Designing a nanobody against the HNH endonuclease of Turneriella parva

This site on the Turneriella parva HNH endonuclease mixes aromatic side chains and exposed backbone with charges of both signs. A binder must cover the nonpolar surface while compensating the polar groups it takes away from water. All structures and effects described here come from a structure prediction model, and real binding may differ.

The target: MFYSLMGSGDSYKFTAKDFYTLLDKQQYRCRLSGRELTPENTDGEHILPLELGGQHQPENICLVVRDVARLKRHLTEQAVVELCYDILKNRGLEFDFNVSKVS

The starting nanobody: QVQLQESGGGLVQAGGSLRLSCAASGRTFSIEDMGWFRQAPGKEREFVAAIDIDDGETNYADSVKGRFTISRDNAKNTVYLQMNSLKPEDTAVYYCAAFIYSGGRFFRPYWGQGTQVTVSS

The two are predicted to dock like this:
């Protein structure tokens, strides 16, 4: 049985060093919102959610502010961006935002 | 939920030693990694050392290698940071962190309240 050889379990552990390395790589900015990351507001997130076939691997992990993590949940980055655009297109003028797509 | 309590900070002369402790309580079985970070005034919080709770693998920042040793006592849910050959540059608030992931949607570090270490020249 090649169960463990086929990657049936999760062998990768996200460490304190990995967390700090990502902070530096992202220049202490949230991957999605660009807001400043602080120790108290930072969550690790899967770029592609596990529910959508993402893997728990360092290449699929980013840091975001906690509010972004709550907003993203099980969505892809593209889906989050599209949802935010729809919200701004529908309600943005009430809050002094005017947005449009590039194409 | 996990709570972390640091202790062992204080004032010490350069060249001296201190031992920090971080006791974890609550859902400690979920902790995969624990470590120490430090923050000097006006600087970002920086990584110091970490230990894997299961296999004991350690990692250190280059600035502390050979001088600091992280260890664990899993029976007490406690990690220690032995700091030897202390320098004034080691002056900072030291924060314990626990990294928890149990296959959920996201993961988050838990932080202690910090303990001050002051190294006088």

Numbering runs sequentially along each chain, without an antibody scheme. Each variant is built on the best design so far, the reference, which changes only when a variant outranks it.

Variant 1 changes D to Y at position 54 in CDR2, where the aspartate forms a salt bridge with the target's K13. It ranks about the same. The tyrosine only grazes K13, so this bridge seems dispensable, perhaps because the binder's D52 pairs with the same lysine.

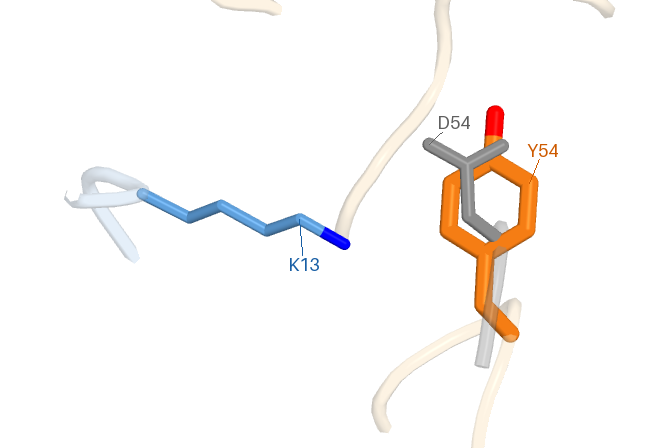
D to Y at position 54 near the target's K13, with the old side chain gray, the new one orange and target residues blue. These views use one predicted model apiece and draw its polar contacts as dashes; the text goes by what most predictions agree on, which may be fewer bonds.

Variant 2 combines D to E at position 52, K13's other salt-bridge partner, with F to I at position 99 in CDR3, which rests on the target's A16 and F19. Predicted affinity is essentially unchanged. E52 trades the bridge for contact with the target's T15, and I99 keeps only A16. The losses may be minor or offset.

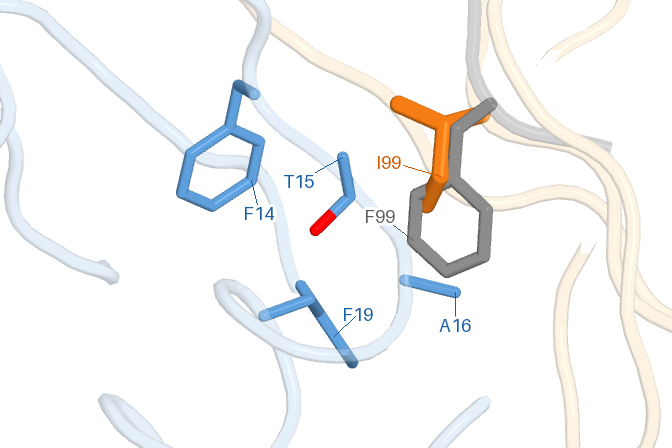
F to I at position 99, with target residues F14, T15, A16 and F19.

Variant 3 alters CDR3: F to Y at position 99, G to H at position 104 and P to D at position 109. The binder's F99 and P109 both touch the target's F19, while G104 skims its H46 and L50. This variant ranks worse, and the model cannot place it reliably. Polar groups beside F19 may be costly, but no substitution is isolated.

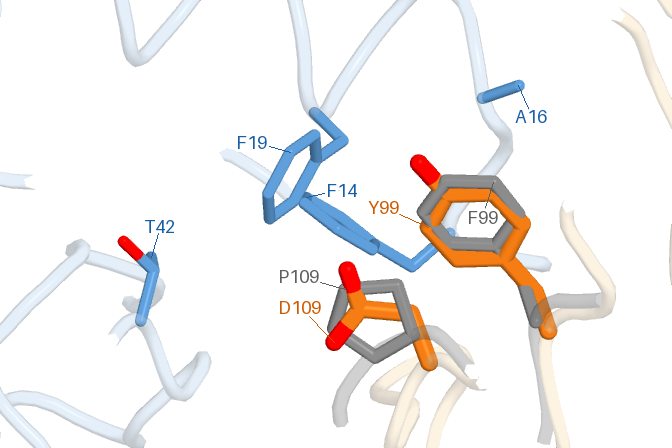
F to Y at position 99 and P to D at position 109, overlaid on the reference pose, with target residues F14, A16, F19 and T42.

Variant 4 changes R to M at position 105 and R to Y at position 108. The first arginine lies against the target's R73 and H74; the second bridges to its D43, close to R66. Predicted affinity decreases, and the pose becomes uncertain. Losing the D43 bridge may outweigh any relief of repulsion between arginines.

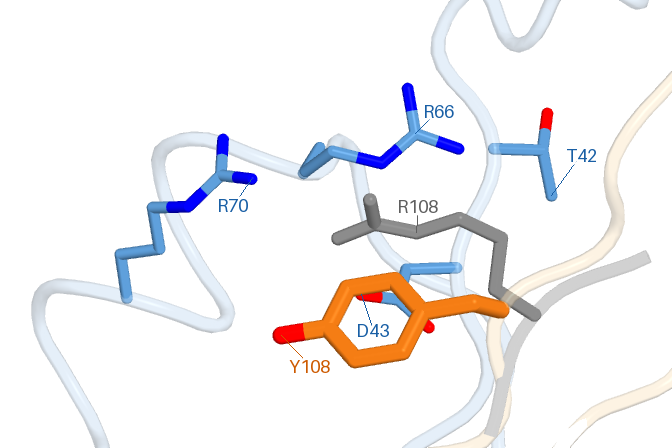
R to Y at position 108, with target residues T42, D43, R66 and R70.

Variant 5 brings D to L at position 33 in CDR1, Y to H at position 101 and G to Q at position 104. D33 touches the target's T15 and hydrogen-bonds to its A16 backbone, Y101 meets its H56, and G104 makes little contact. The result ranks worse, with no dependable pose. Leucine's side chain cannot hydrogen-bond, which is one possible cause among several.

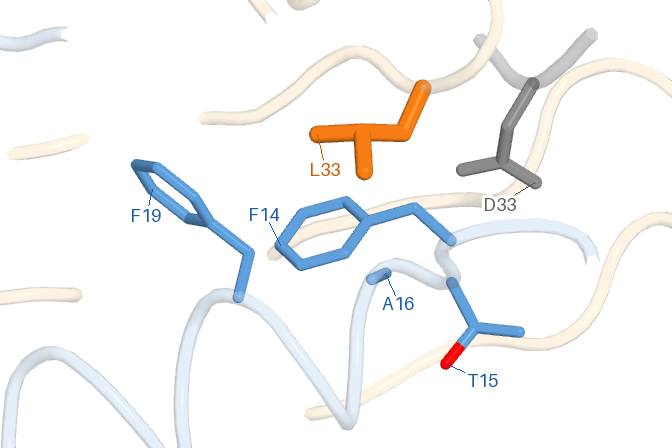
D to L at position 33, with target residues F14, T15, A16 and F19.

Variant 6 changes Y to W at position 101, where the tyrosine leans on the target's H56. It ranks better and becomes the reference. Tryptophan reaches both H46 and H56, and its broader ring probably covers these histidines more fully. The binder's F107 also gains contact with the target's T15 and F19, although the D54 salt bridge is lost.

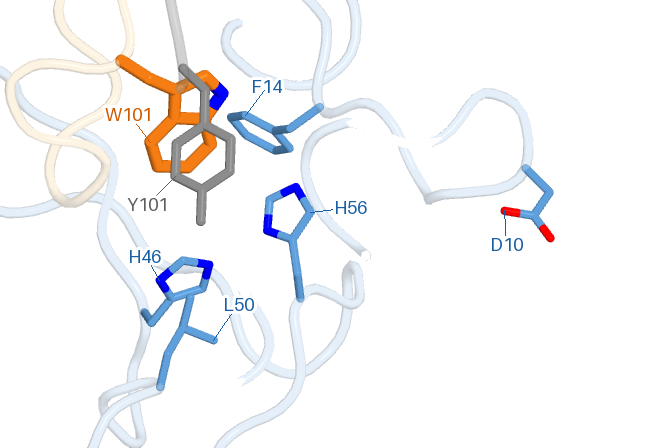
Y to W at position 101, with target residues D10, F14, H46, L50 and H56.

Variant 7 joins D to E at position 55, F to N at position 99 and P to Y at position 109. D55 has no lasting contact, F99 and P109 flank the target's F19, and the proline's backbone now hydrogen-bonds to its R66. Predicted affinity decreases sharply, and no reliable pose emerges. As in variant 3, disturbing both neighbors of F19 is a plausible cause.

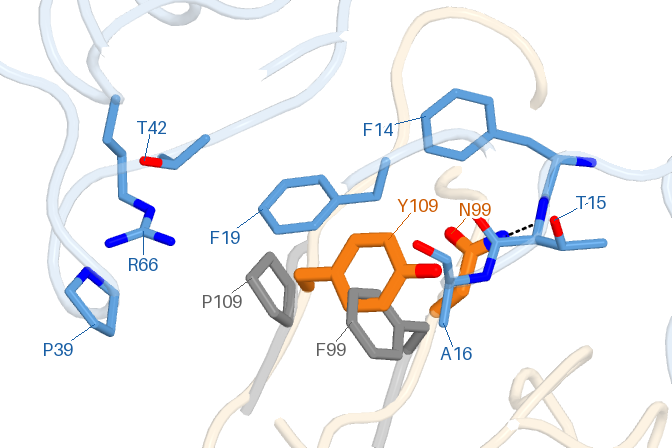
P to Y at position 109 and F to N at position 99, with target residues including A16, F19 and R66.

Variant 8 pairs D to T at position 33, which bonds to the target's A16 backbone, with F to Y at position 106, which lies against its D43 and A69. The pair ranks worse. T33 makes no persistent contact and Y106 shifts to the target's E45. Threonine may be too short to supply the backbone bond.

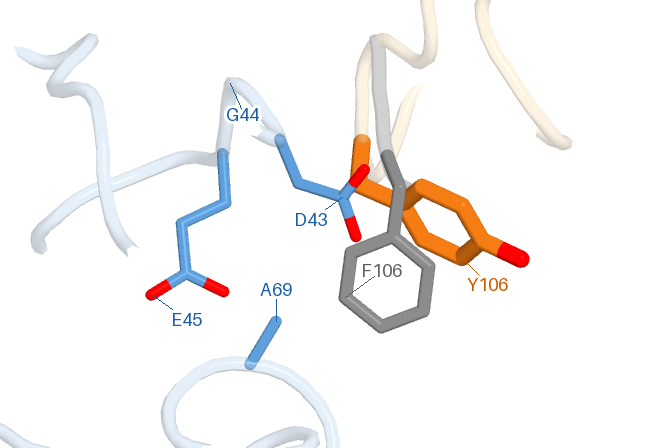
F to Y at position 106, with target residues D43, G44, E45 and A69.

Variant 9 changes W to H at position 101, the residue spanning the target's H46 and H56. Predicted affinity decreases. The histidine merely brushes H56, supporting the inference that this position rewards a large ring.

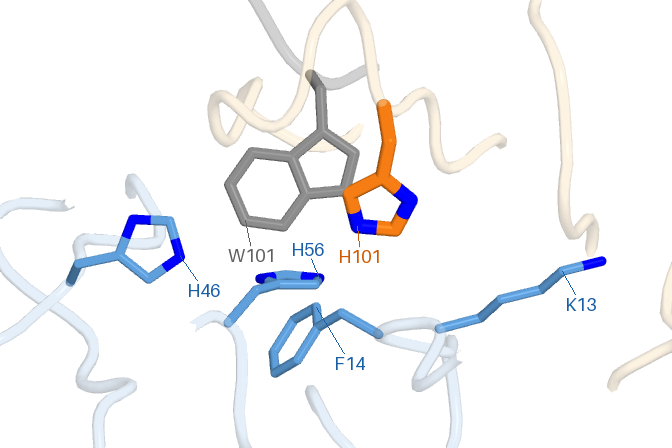
W to H at position 101, with target residues K13, F14, H46 and H56.

Variant 10 makes D to I at position 33 and R to I at position 105. In the reference, these residues hold the A16 backbone bond and a salt bridge to the target's E51, respectively. It ranks worse. I33 touches the target's T15 and I105 its R73 and H74, but these nonpolar contacts apparently do not repay the lost polar ones.

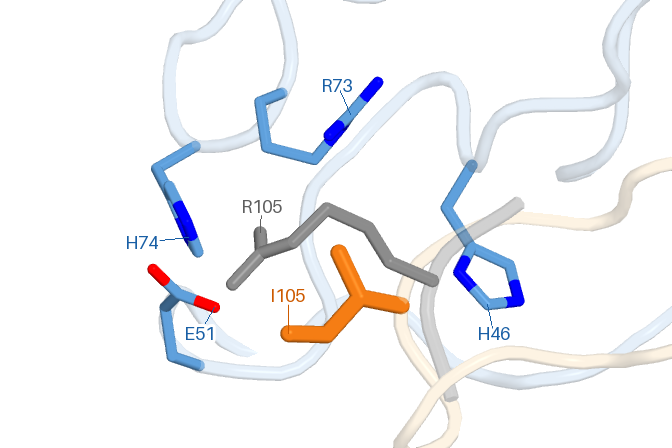
R to I at position 105, with target residues H46, E51, R73 and H74.

Variant 11 changes F to R at position 107. The phenylalanine nestles among the target's F14, T15, F19 and G44, pairing backbone to backbone with G44. Predicted affinity decreases, and the binder's placement is doubtful. Burying a charge in this largely nonpolar pocket is probably expensive.

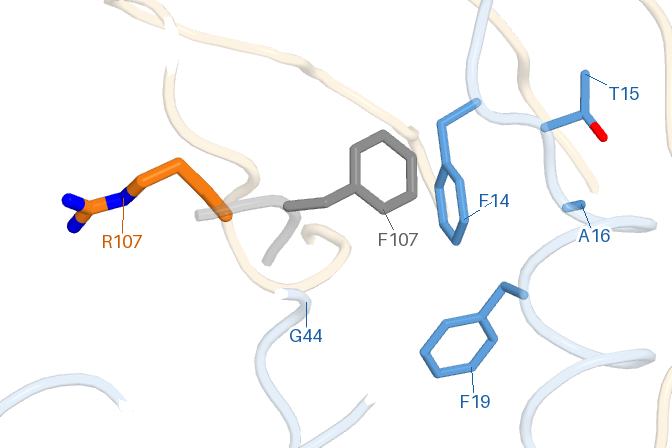
F to R at position 107, with target residues F14, T15, A16, F19 and G44.

Variant 12 changes F to W at position 107, in that same pocket. The ranking hardly moves. Tryptophan keeps the G44 pairing and adds a hydrogen bond to the target's F14 backbone, but the binder's F99 and P109 lose contact with F19. Gains and losses may cancel.

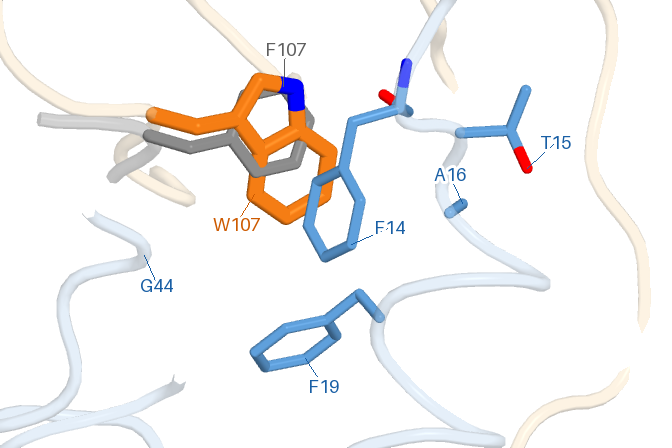
F to W at position 107, with target residues F14, T15, A16, F19 and G44.

Variant 13 combines N to Q at position 59, R to V at position 105 and R to Q at position 108. N59 grazes the target's K17, and the arginines bridge to its E51 and D43. This combination ranks worse. Q59 settles against K17, V105 makes little contact, and Q108 still touches the target's R66. Both bridges disappear, which may explain the decline.

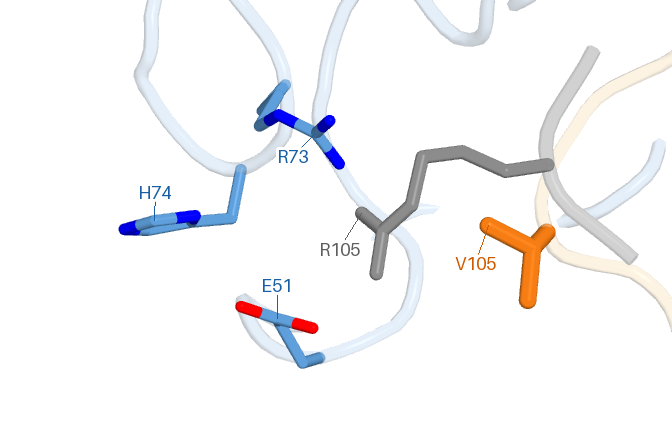
R to V at position 105, with target residues E51, R73 and H74.

Variant 14 changes D to E at position 33, the partner of the target's A16 backbone, and F to T at position 106, beside its D43 and A69. Predicted affinity increases, and both substitutions enter the reference. E33 keeps the backbone bond and adds contact with T15 and A16, while T106 touches D43 and hydrogen-bonds to the target's E45. A longer acid and a small hydroxyl group each seem suited to these spots, though their contributions cannot be separated.

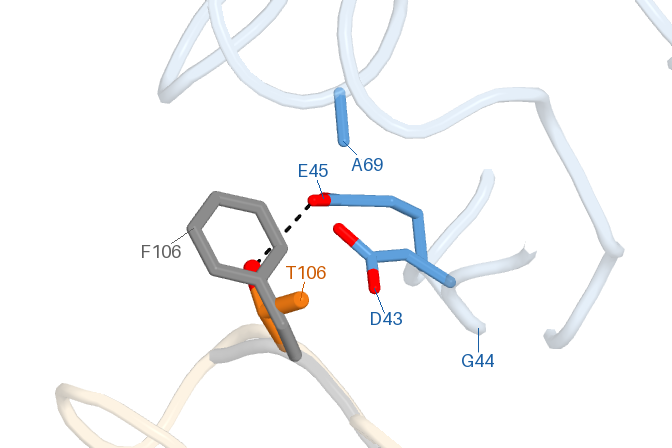
F to T at position 106, with target residues D43, G44, E45 and A69.

Variant 15 changes G to M at position 104, where glycine just skims the target's L50. It ranks better and is carried forward. Methionine reaches F2 and L5 near the target's N terminus, and the binder's W101 and E32 also gain contacts there. A flexible nonpolar chain probably suits this hydrophobic patch; the polar histidine and glutamine appeared only in combinations that ranked worse.

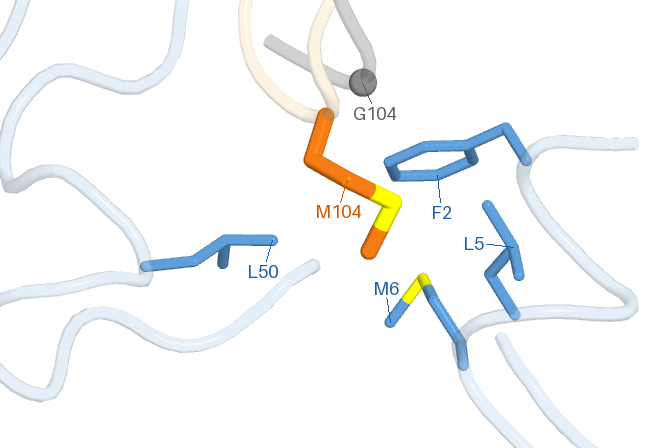
G to M at position 104, with target residues F2, L5, M6 and L50.

Variant 16 brings E to T at position 57, S to L at position 102 and F to Y at position 107. Of the old residues, only F107 steadily touches the target, at F14, F19 and G44. Predicted affinity increases, and all three are kept. Y107 preserves those contacts, T57 and L102 make no lasting ones, and the binder's M104 gains the target's L50. The contacts do not clearly explain the improvement.

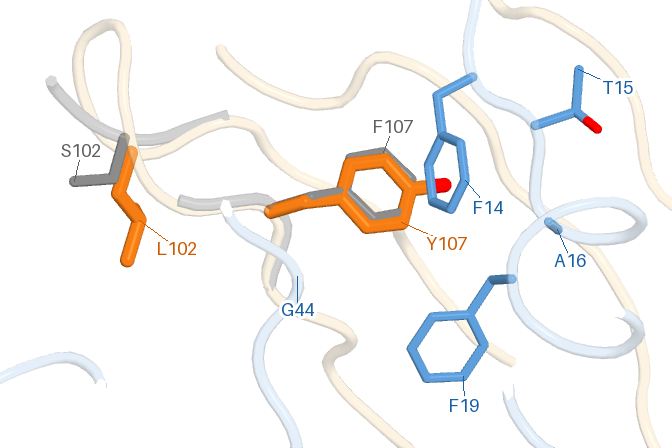
F to Y at position 107 and S to L at position 102, with target residues F14, T15, A16, F19 and G44.

Variant 16 is the best design overall, ranking far better than the start, with a confidently predicted interface.

Its sequence: QVQLQESGGGLVQAGGSLRLSCAASGRTFSIEEMGWFRQAPGKEREFVAAIDIDDGTTNYADSVKGRFTISRDNAKNTVYLQMNSLKPEDTAVYYCAAFIWLGMRTYRPYWGQGTQVTVSS

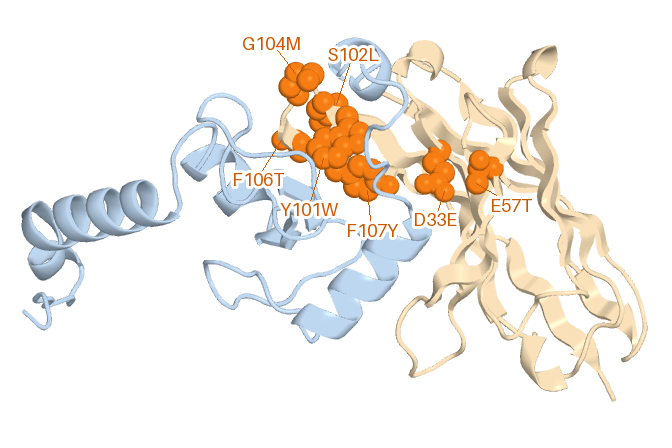
The final complex, with the target pale blue, the binder pale orange and side chains that differ from the start as orange spheres.

The predictions favor an interface centered on CDR3. Position 107 wants an aromatic ring against the target's F14 and F19, with its backbone paired to G44. Position 101 wants tryptophan over the target's H46 and H56, and position 104 a nonpolar chain such as methionine against its F2, L5, M6 and L50. The binder's F99 and P109 cover F19, while the unchanged framework residues F37, F47 and W111 extend the interface over the target's Y20 and P39.

Evidence for the polar positions comes from combined substitutions and is less certain. It favors an acid at binder position 33 for the target's A16 backbone, threonine at 106 beside its D43, and arginines at 105 and 108, the latter bridging to D43. The predictions argue against a charge at 107, a small ring at 101, uncharged residues at 33 or 105, and replacing F99 and P109 together.